# Tuning a minibinder against an SCP2 domain

A methionine, with its long, flexible, sulfur-bearing side chain, jutted from a helix on the target, an SCP2 domain-containing protein from Actinomycetota. Around it lay a largely helical site that mixed nonpolar residues with lysines.

Target sequence: MRLTVAVFRDEDEVYAFLGGIFRRGLEKEGLADKLANSGVVLRVHYTDPDAVVTVDMPNKVVETGAASTAVPNVELFMSADTGNKFWLGKVNLTMAMAKGTVRAKGPVPKLIKLIPQAKNLFPEYRLMLESQNRQDLIDA

Starting minibinder, 63 residues: DSEELYESVLDEFERKVEENEDDESEEEQAALKAFARRLSERLQREDPDVPPAFLRFLRTLYE

Backbone model:
């Protein structure tokens, strides 16, 4: 029996959803300034598919791909599947780091301070997937 | 339940971080490190079988 596996089709899809949700946060009144004031420049290295998203929170810019010019002070390494599940509220990021399913470089406490702010976006991420008929990613 | 204990330890640290979310002073950073060290020491006393990977993660918070 072949199981249906919910995956992003390519790096462009990762950028549309996993990059896109960061753009939504950086444009959202109230939230955008909290993120910018963190001083965090976050780079997330995704696998399956390979993709790189750089979130320059102080400048409210999301860059995609390895050619990003922003210099990150926090880096994360995870599968794109783990990234999807985080934004759906299915993954506790700190526990994932402790278990090794997410690897982090840089000042982890600064990243932890952002988790409550990121939770404000969980409903919006689900709506993004619904609007694109990606119930398979929601059900992953 | 060991997983509940690990989640509780991480929750305690997260709450400590959130209490002073705007404080970037060296004193607050040192306080967070000291707190993380105490959590690690307490966890080791309460669960001698705690996974080494979990302890290594906690160590990154105070070293």
């Amino acid at each position: 029996m072949r199981l249906t596996v919910a995956v992003f089709r390519d790096e462009d899809e990762v950028y549309a959803f996993l990059g896109g949700i960061f753009r939504r946060g950086l444009e959202k009144e109230g939230l955008a300034d909290k993120l910018a004031n963190s001083g965090v420049v976050l780079r997330v290295h995704y696998t399956d598919p390979d993709a790189v998203v750089t979130v320059d929170m102080p400048n409210k810019v999301v860059e995609t791909g390895a050619a990003s010019t922003a210099v990150p002070n926090v880096e994360l390494f995870m599968s794109a599947d783990t990234g999807n599940k985080f934004w759906l509220g299915k993954v506790n990021l700190t526990m994932a780091m402790a278990k090794g399913t997410v690897r982090a470089k840089g000042p982890v406490p600064k990243l932890i301070k952002l988790i409550p702010q990121a939770k404000n976006l969980f409903p919006e991420y689900r709506l993004m997937l619904e609007s694109q008929n990606r119930q398979d990613l929601i059900d992953a | 339940d060991s997983e509940e204990l690990y989640e509780s330890v991480l929750d305690e640290f997260e709450r400590k971080v959130e209490e002073n979310e705007d404080d970037e002073s060296e004193e607050e950073q040192a306080a967070l490190k000291a707190f993380a060290r105490r959590l690690s020491e307490r966890l080791q006393r309460e669960d001698p079988d705690v996974p080494p990977a979990f302890l290594r993660f906690l160590r990154t918070l105070y070293e």

All structures and binding effects described here came from prediction, and none from a laboratory test.

The binder's first helix laid Glu7 and Leu10 against that methionine, Met95, and gathered Phe13, Glu14 and Val17 around target Ile112. Its third helix contributed Phe54, Phe57 and Leu61. Each variant was made from the best design so far, the template, and compared with it.

## 1. Positions 7 and 57

In the Glu7 to Val, Phe57 to Trp variant, predicted recognition of the target about equalled the template's. Val7 still lay against target Met95, and the larger ring at 57 still covered Thr94, Met97 and Ala98. Contacts elsewhere were both gained and lost, and neither substitution was kept.

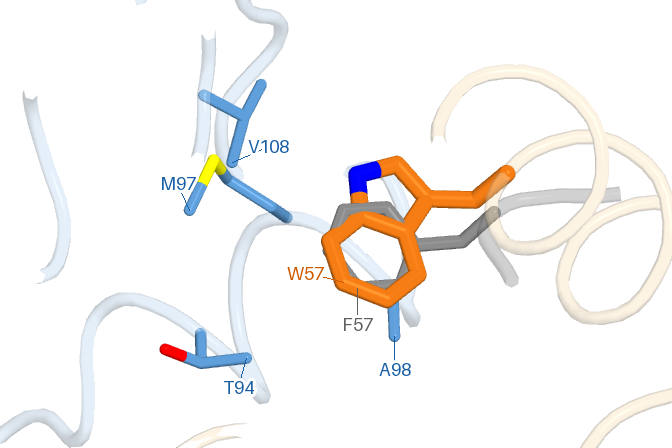
Phe57 to Trp beside target Thr94, Met97, Ala98 and Val108, with the old side chain gray, the new one orange and target residues blue. Only one of the repeated predictions is pictured each time, with dashes for its possible hydrogen bonds; the text counts only contacts that most of the models share.

## 2. Positions 10 and 14

Upon changing Leu10 to Gln and Glu14 to Ser, the complex was predicted to form far less readily. Leu10 had rested on target Thr94 and Met95, while Glu14 hydrogen-bonded to Thr94 and touched Ile112. No reliable pose emerged, perhaps because glutamine was too polar or serine too short.

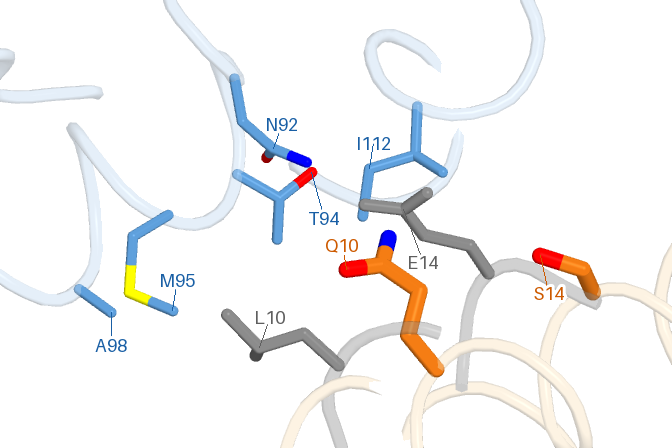
Leu10 to Gln and Glu14 to Ser, overlaid on the template's pose near target Thr94, Met95 and Ile112.

## 3. Positions 10 and 14 again

Versus the template, the Leu10 to Gln, Glu14 to Arg variant was expected to bind far more weakly. It could not be placed with confidence either. A long, positive residue at 14 did not rescue the pairing, which cast suspicion on the shared loss of leucine without isolating it.

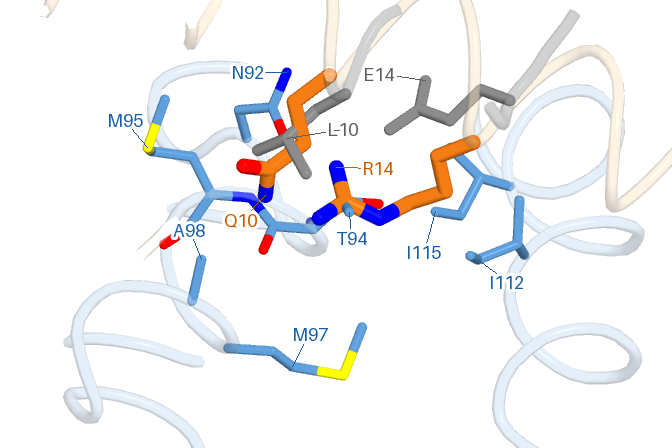
Leu10 to Gln and Glu14 to Arg, overlaid on the template's pose near target Thr94, Met95 and Ile112.

## 4. Positions 3 and 14

With Glu3 to Asp and Glu14 to Asn, modelled recognition was poorer. Glu3 had formed a salt bridge with target Lys99. Both substitutions shortened a polar side chain, possibly straining the links to Lys99 and Thr94, but the pose was too uncertain to tell.

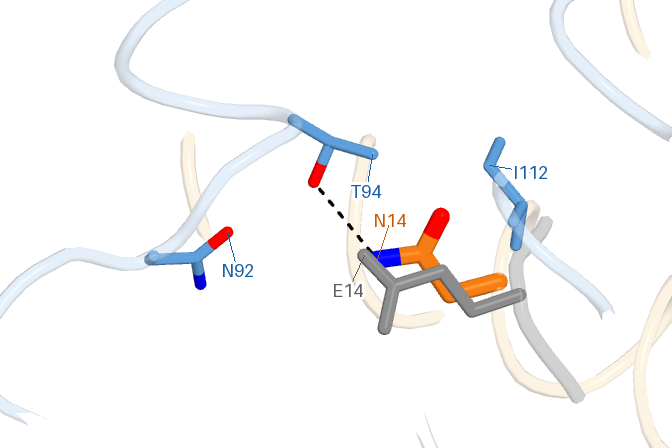
Glu14 to Asn beside target Asn92, Thr94 and Ile112.

## 5. Positions 10 and 17

After Leu10 to Asn and Val17 to Tyr, the computed complex formed far less readily. Val17 had nestled against target Ile112 and Lys113, where tyrosine may have been too bulky, and asparagine offered Met95 little nonpolar surface. The binder found no convincing position.

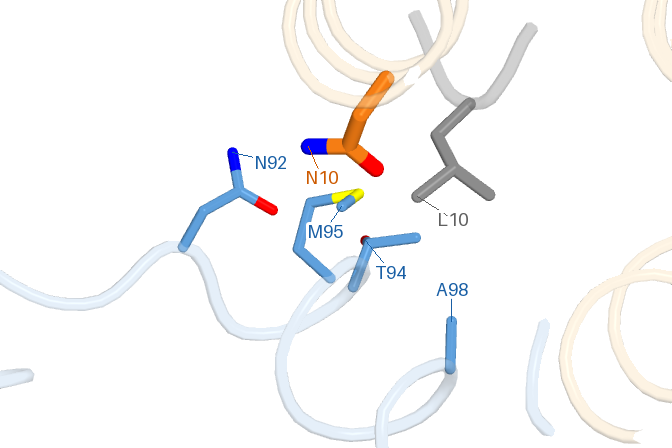
Leu10 to Asn beside target Thr94, Met95 and Ala98.

## 6. Positions 17 and 57

The Val17 to Asp, Phe57 to Leu variant was predicted to be a much weaker binder. Its placement was unresolved. Burying a charge against target Ile112 would plausibly be costly, as would removing the broad ring over Thr94, Met97 and Ala98.

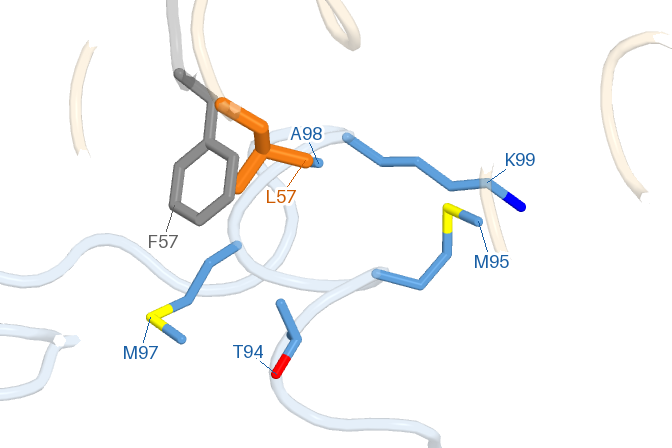
Phe57 to Leu, overlaid on the template's pose near target Thr94, Met97 and Ala98.

## 7. Positions 24 and 57

In the Glu24 to Tyr, Phe57 to Leu variant, predicted recognition fell sharply. Glu24, in a binder loop, had paired with target Lys113. Losing either that charge or the ring at 57 could have hurt, and there was no trustworthy pose to inspect.

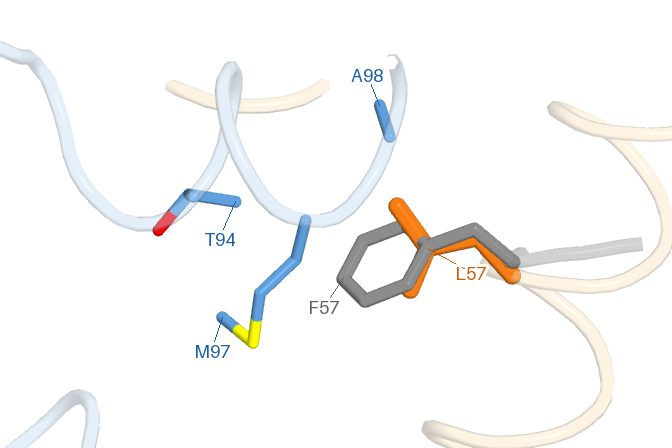
Phe57 to Leu beside target Thr94, Met97 and Ala98.

## 8. Positions 7 and 23

Upon changing Glu7 to Lys and Asp23 to Leu, the modelled complex formed far more readily. In the binder's loop, Asp23 had only grazed target Lys113, whereas Leu23 settled against Pro109, Lys110 and Lys113. A proline ring and the hydrocarbon stems of lysines can make a good seat for leucine, despite the charges nearby.

Binder Val17 also reached Pro109, Asn20 gained a backbone hydrogen bond to Lys113, and Glu24 moved its salt bridge from Lys113 to Lys110. Lys7 hardly met Met95, so leucine seemed the likelier cause, though it was not tested alone. This variant became the template.

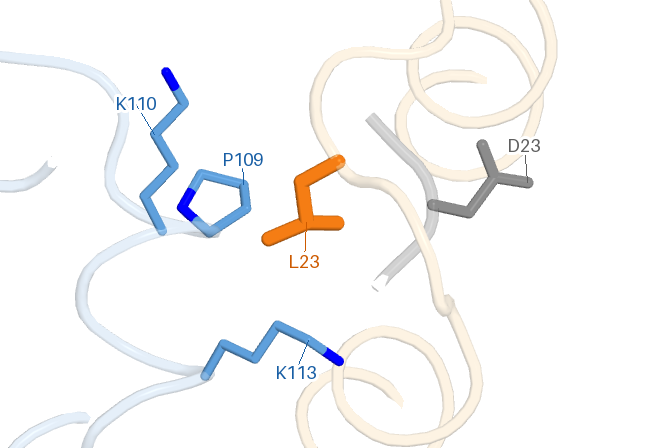
Asp23 to Leu beside target Pro109, Lys110 and Lys113, with the old binder overlaid on the new pose.

## 9. Positions 14 and 24

Versus the new template, the Glu14 to Ser, Glu24 to Phe variant was expected to bind far more weakly. No dependable pose was found. Serine may have fallen short of target Thr94 and Ile112, and phenylalanine could not replace the salt bridge to Lys110.

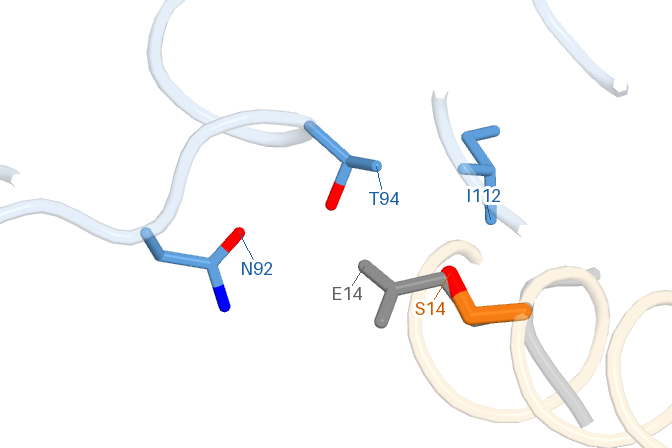
Glu14 to Ser beside target Asn92, Thr94 and Ile112.

## 10. Positions 6 and 24

With Tyr6 to Gln and Glu24 to Pro, computed recognition was much poorer. Position 6 only brushed target Met95, before and after. Pro24 gave up the bridge to Lys110, and Leu23 slipped off Lys113, although binder Asp22 gained a backbone hydrogen bond there. Proline's rigidity may have reshaped the loop.

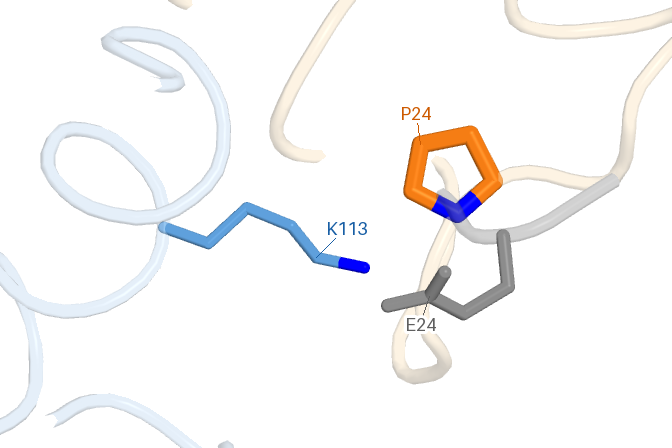
Glu24 to Pro near target Lys113, with the old binder overlaid on the new pose.

## 11. Positions 24 and 57 again

After Glu24 to Tyr and Phe57 to Met, the complex was predicted to form far less readily. In this template Phe57 also reached target Val108, and flexible methionine may have been a poor stand-in for its flat ring. The charge facing Lys110 went too, and the pose was uncertain.

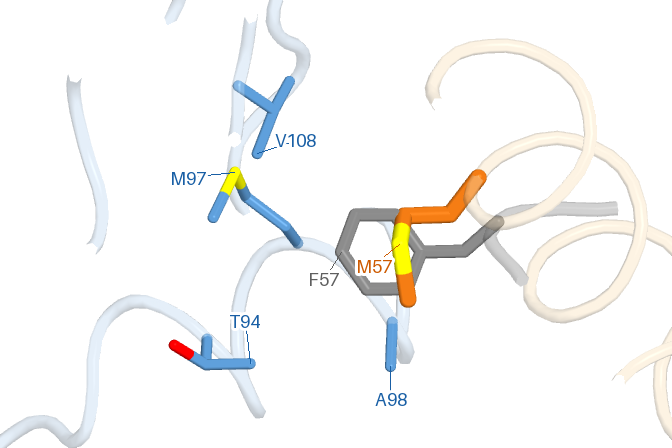
Phe57 to Met beside target Thr94, Met97, Ala98 and Val108.

## 12. Positions 17 and 24

The Val17 to Glu, Glu24 to Tyr variant was modelled as a far weaker binder. It had no clear placement. Val17 had sat among target Pro109, Ile112 and Lys113, a largely nonpolar spot that probably disfavored an acid, though the loop substitution may have shared the blame.

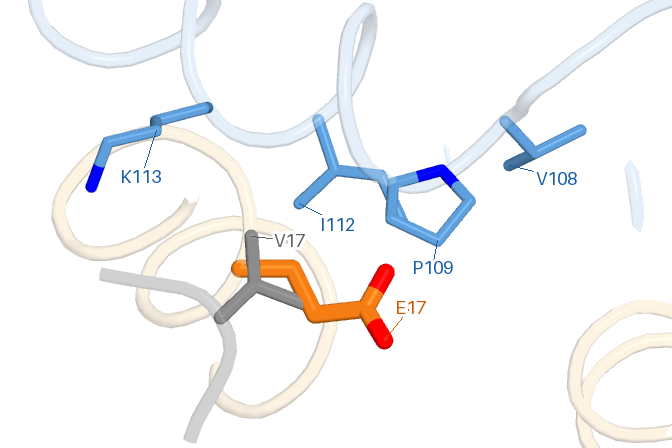
Val17 to Glu, overlaid on the template's pose near target Pro109, Ile112 and Lys113.

## 13. Positions 7 and 54

In the Lys7 to Ile, Phe54 to Val variant, predicted recognition dropped steeply. Ile7 restored packing against target Met95, but Val54 scarcely reached Ala98, where the ring had rested, and binder Phe57 lost Val108. The smaller residue may have unsettled the third helix.

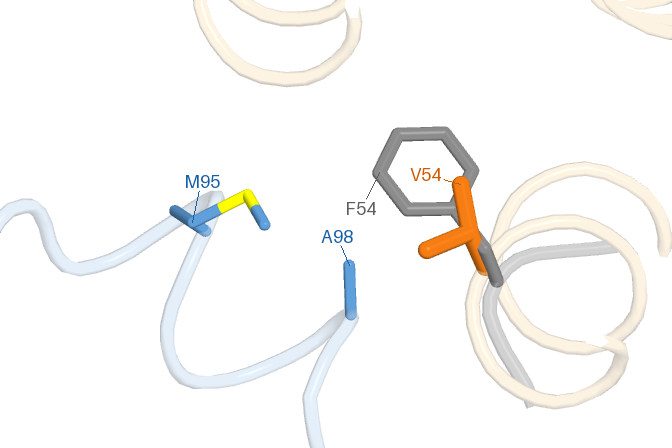
Phe54 to Val near target Met95 and Ala98.

## 14. Positions 14 and 54

Upon changing Glu14 to Asn and Phe54 to Val, the computed complex formed much less readily. Asn14 kept both the hydrogen bond to target Thr94 and the contact with Ile112. Val54 again only skimmed Ala98, and binder Phe57 lost Thr94 and Val108, suggesting that Phe54 helped seat the neighboring ring.

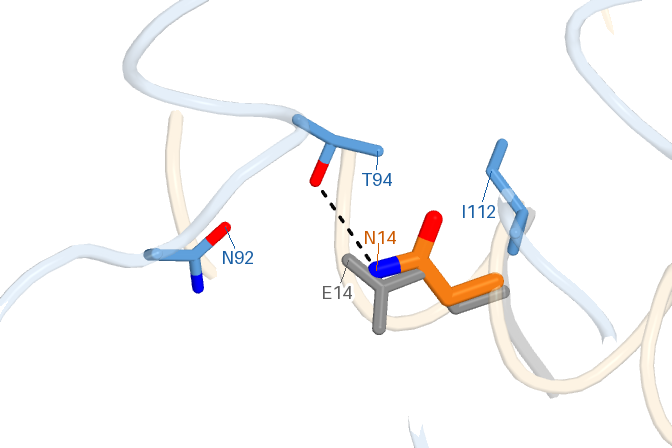
Glu14 to Asn near target Asn92, Thr94 and Ile112.

## 15. Positions 24 and 53

Versus the template, the Glu24 to Gln, Ala53 to Ile variant was expected to bind about equally well. Ala53 had hardly touched the target, whereas Ile53 leaned on its Lys99, and binder Phe13 reached Pro109. These gains perhaps offset the loss of the salt bridge and Leu23's packing at Lys110. The template stayed.

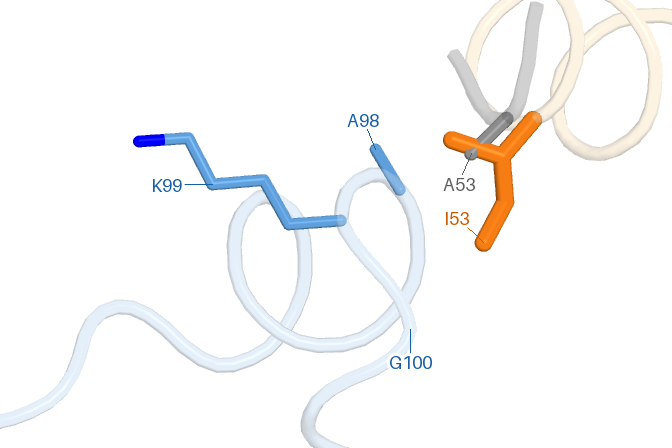
Ala53 to Ile beside target Ala98, Lys99 and Gly100.

## 16. Positions 18 and 20

With Glu18 to Gln and Asn20 to Ala, predicted recognition improved. Glu18 had made only glancing contact with target Lys113 and Pro116. Gln18 packed against both, made a backbone hydrogen bond to Lys113, and hydrogen-bonded to the backbone of Ile112.

An amide can donate a hydrogen bond to a backbone carbonyl, which a charged carboxylate cannot, and that may explain the gain. Ala20 kept its position's backbone bond to Lys113. Both substitutions were carried forward, their separate effects unknown.

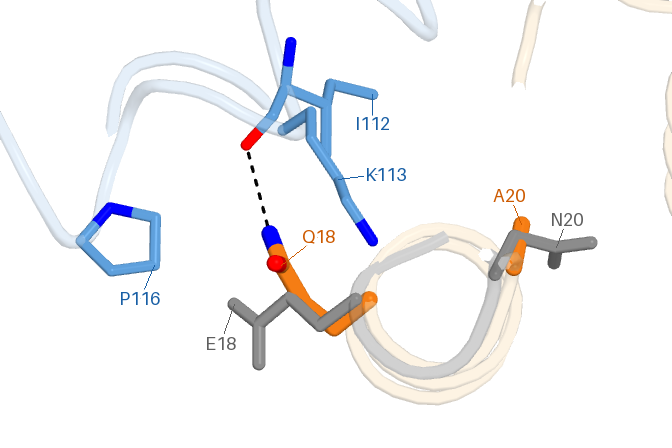
Glu18 to Gln and Asn20 to Ala beside target Ile112, Lys113 and Pro116.

## 17. Positions 18 and 24

After Gln18 to Thr and Glu24 to Gln, the modelled complex formed less readily. The shorter Thr18 kept only the backbone bond to target Lys113, and Gln24 traded the Lys110 salt bridge for a hydrogen bond. Either loss could have mattered.

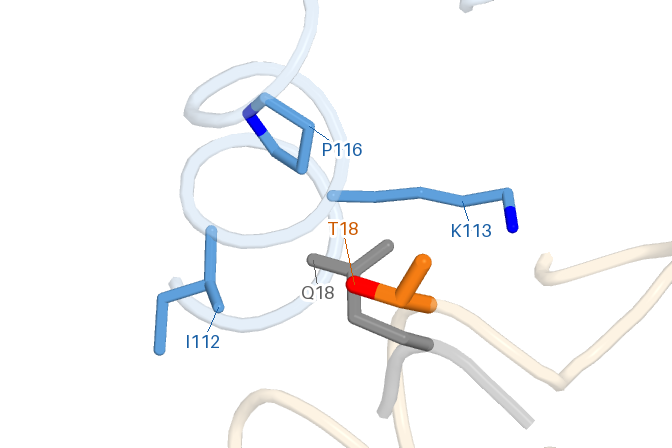
Gln18 to Thr beside target Ile112, Lys113 and Pro116.

## What this target wanted

The best design was variant 16, predicted to be far better than the start. It carried Glu7 to Lys, Glu18 to Gln, Asn20 to Ala and Asp23 to Leu, and its interface was modelled with confidence.

Final sequence: DSEELYKSVLDEFERKVQEAEDLESEEEQAALKAFARRLSERLQREDPDVPPAFLRFLRTLYE

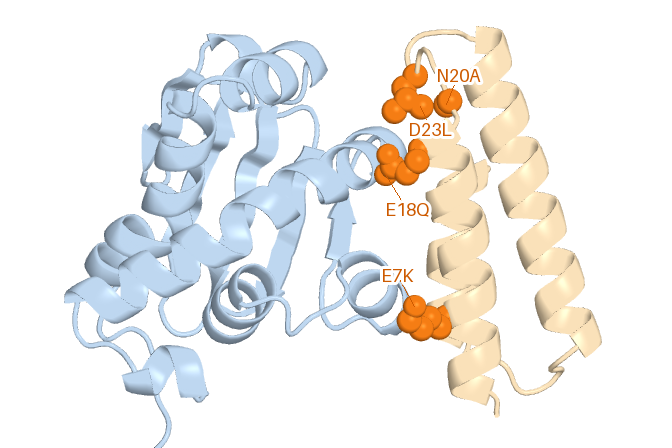
The final complex, with the target pale blue, the binder pale orange and side chains that differ from the start as orange spheres.

The predictions favored a nonpolar core: Leu10 on target Thr94, Met95 and Ala98, Phe13 and compact Val17 on Ile112, Phe54 and Phe57 around Ala98, and Leu61 on Val108. Tryptophan appeared tolerable at 57, and Leu23 extended the packing to Pro109, Lys110 and Lys113. Around this core they favored long polar side chains, with Glu14 bonded to target Thr94, Gln18 to the Ile112 backbone, and Glu3 and Glu24 paired with Lys99 and Lys110.

Because substitutions came in pairs, the lessons for single positions remained inferences. The predictions argued against polar residues at 10, acids or a bulky ring at 17, shorter side chains at 14 and 18, proline or aromatics at 24, and giving up the aromatic ring at either 54 or 57.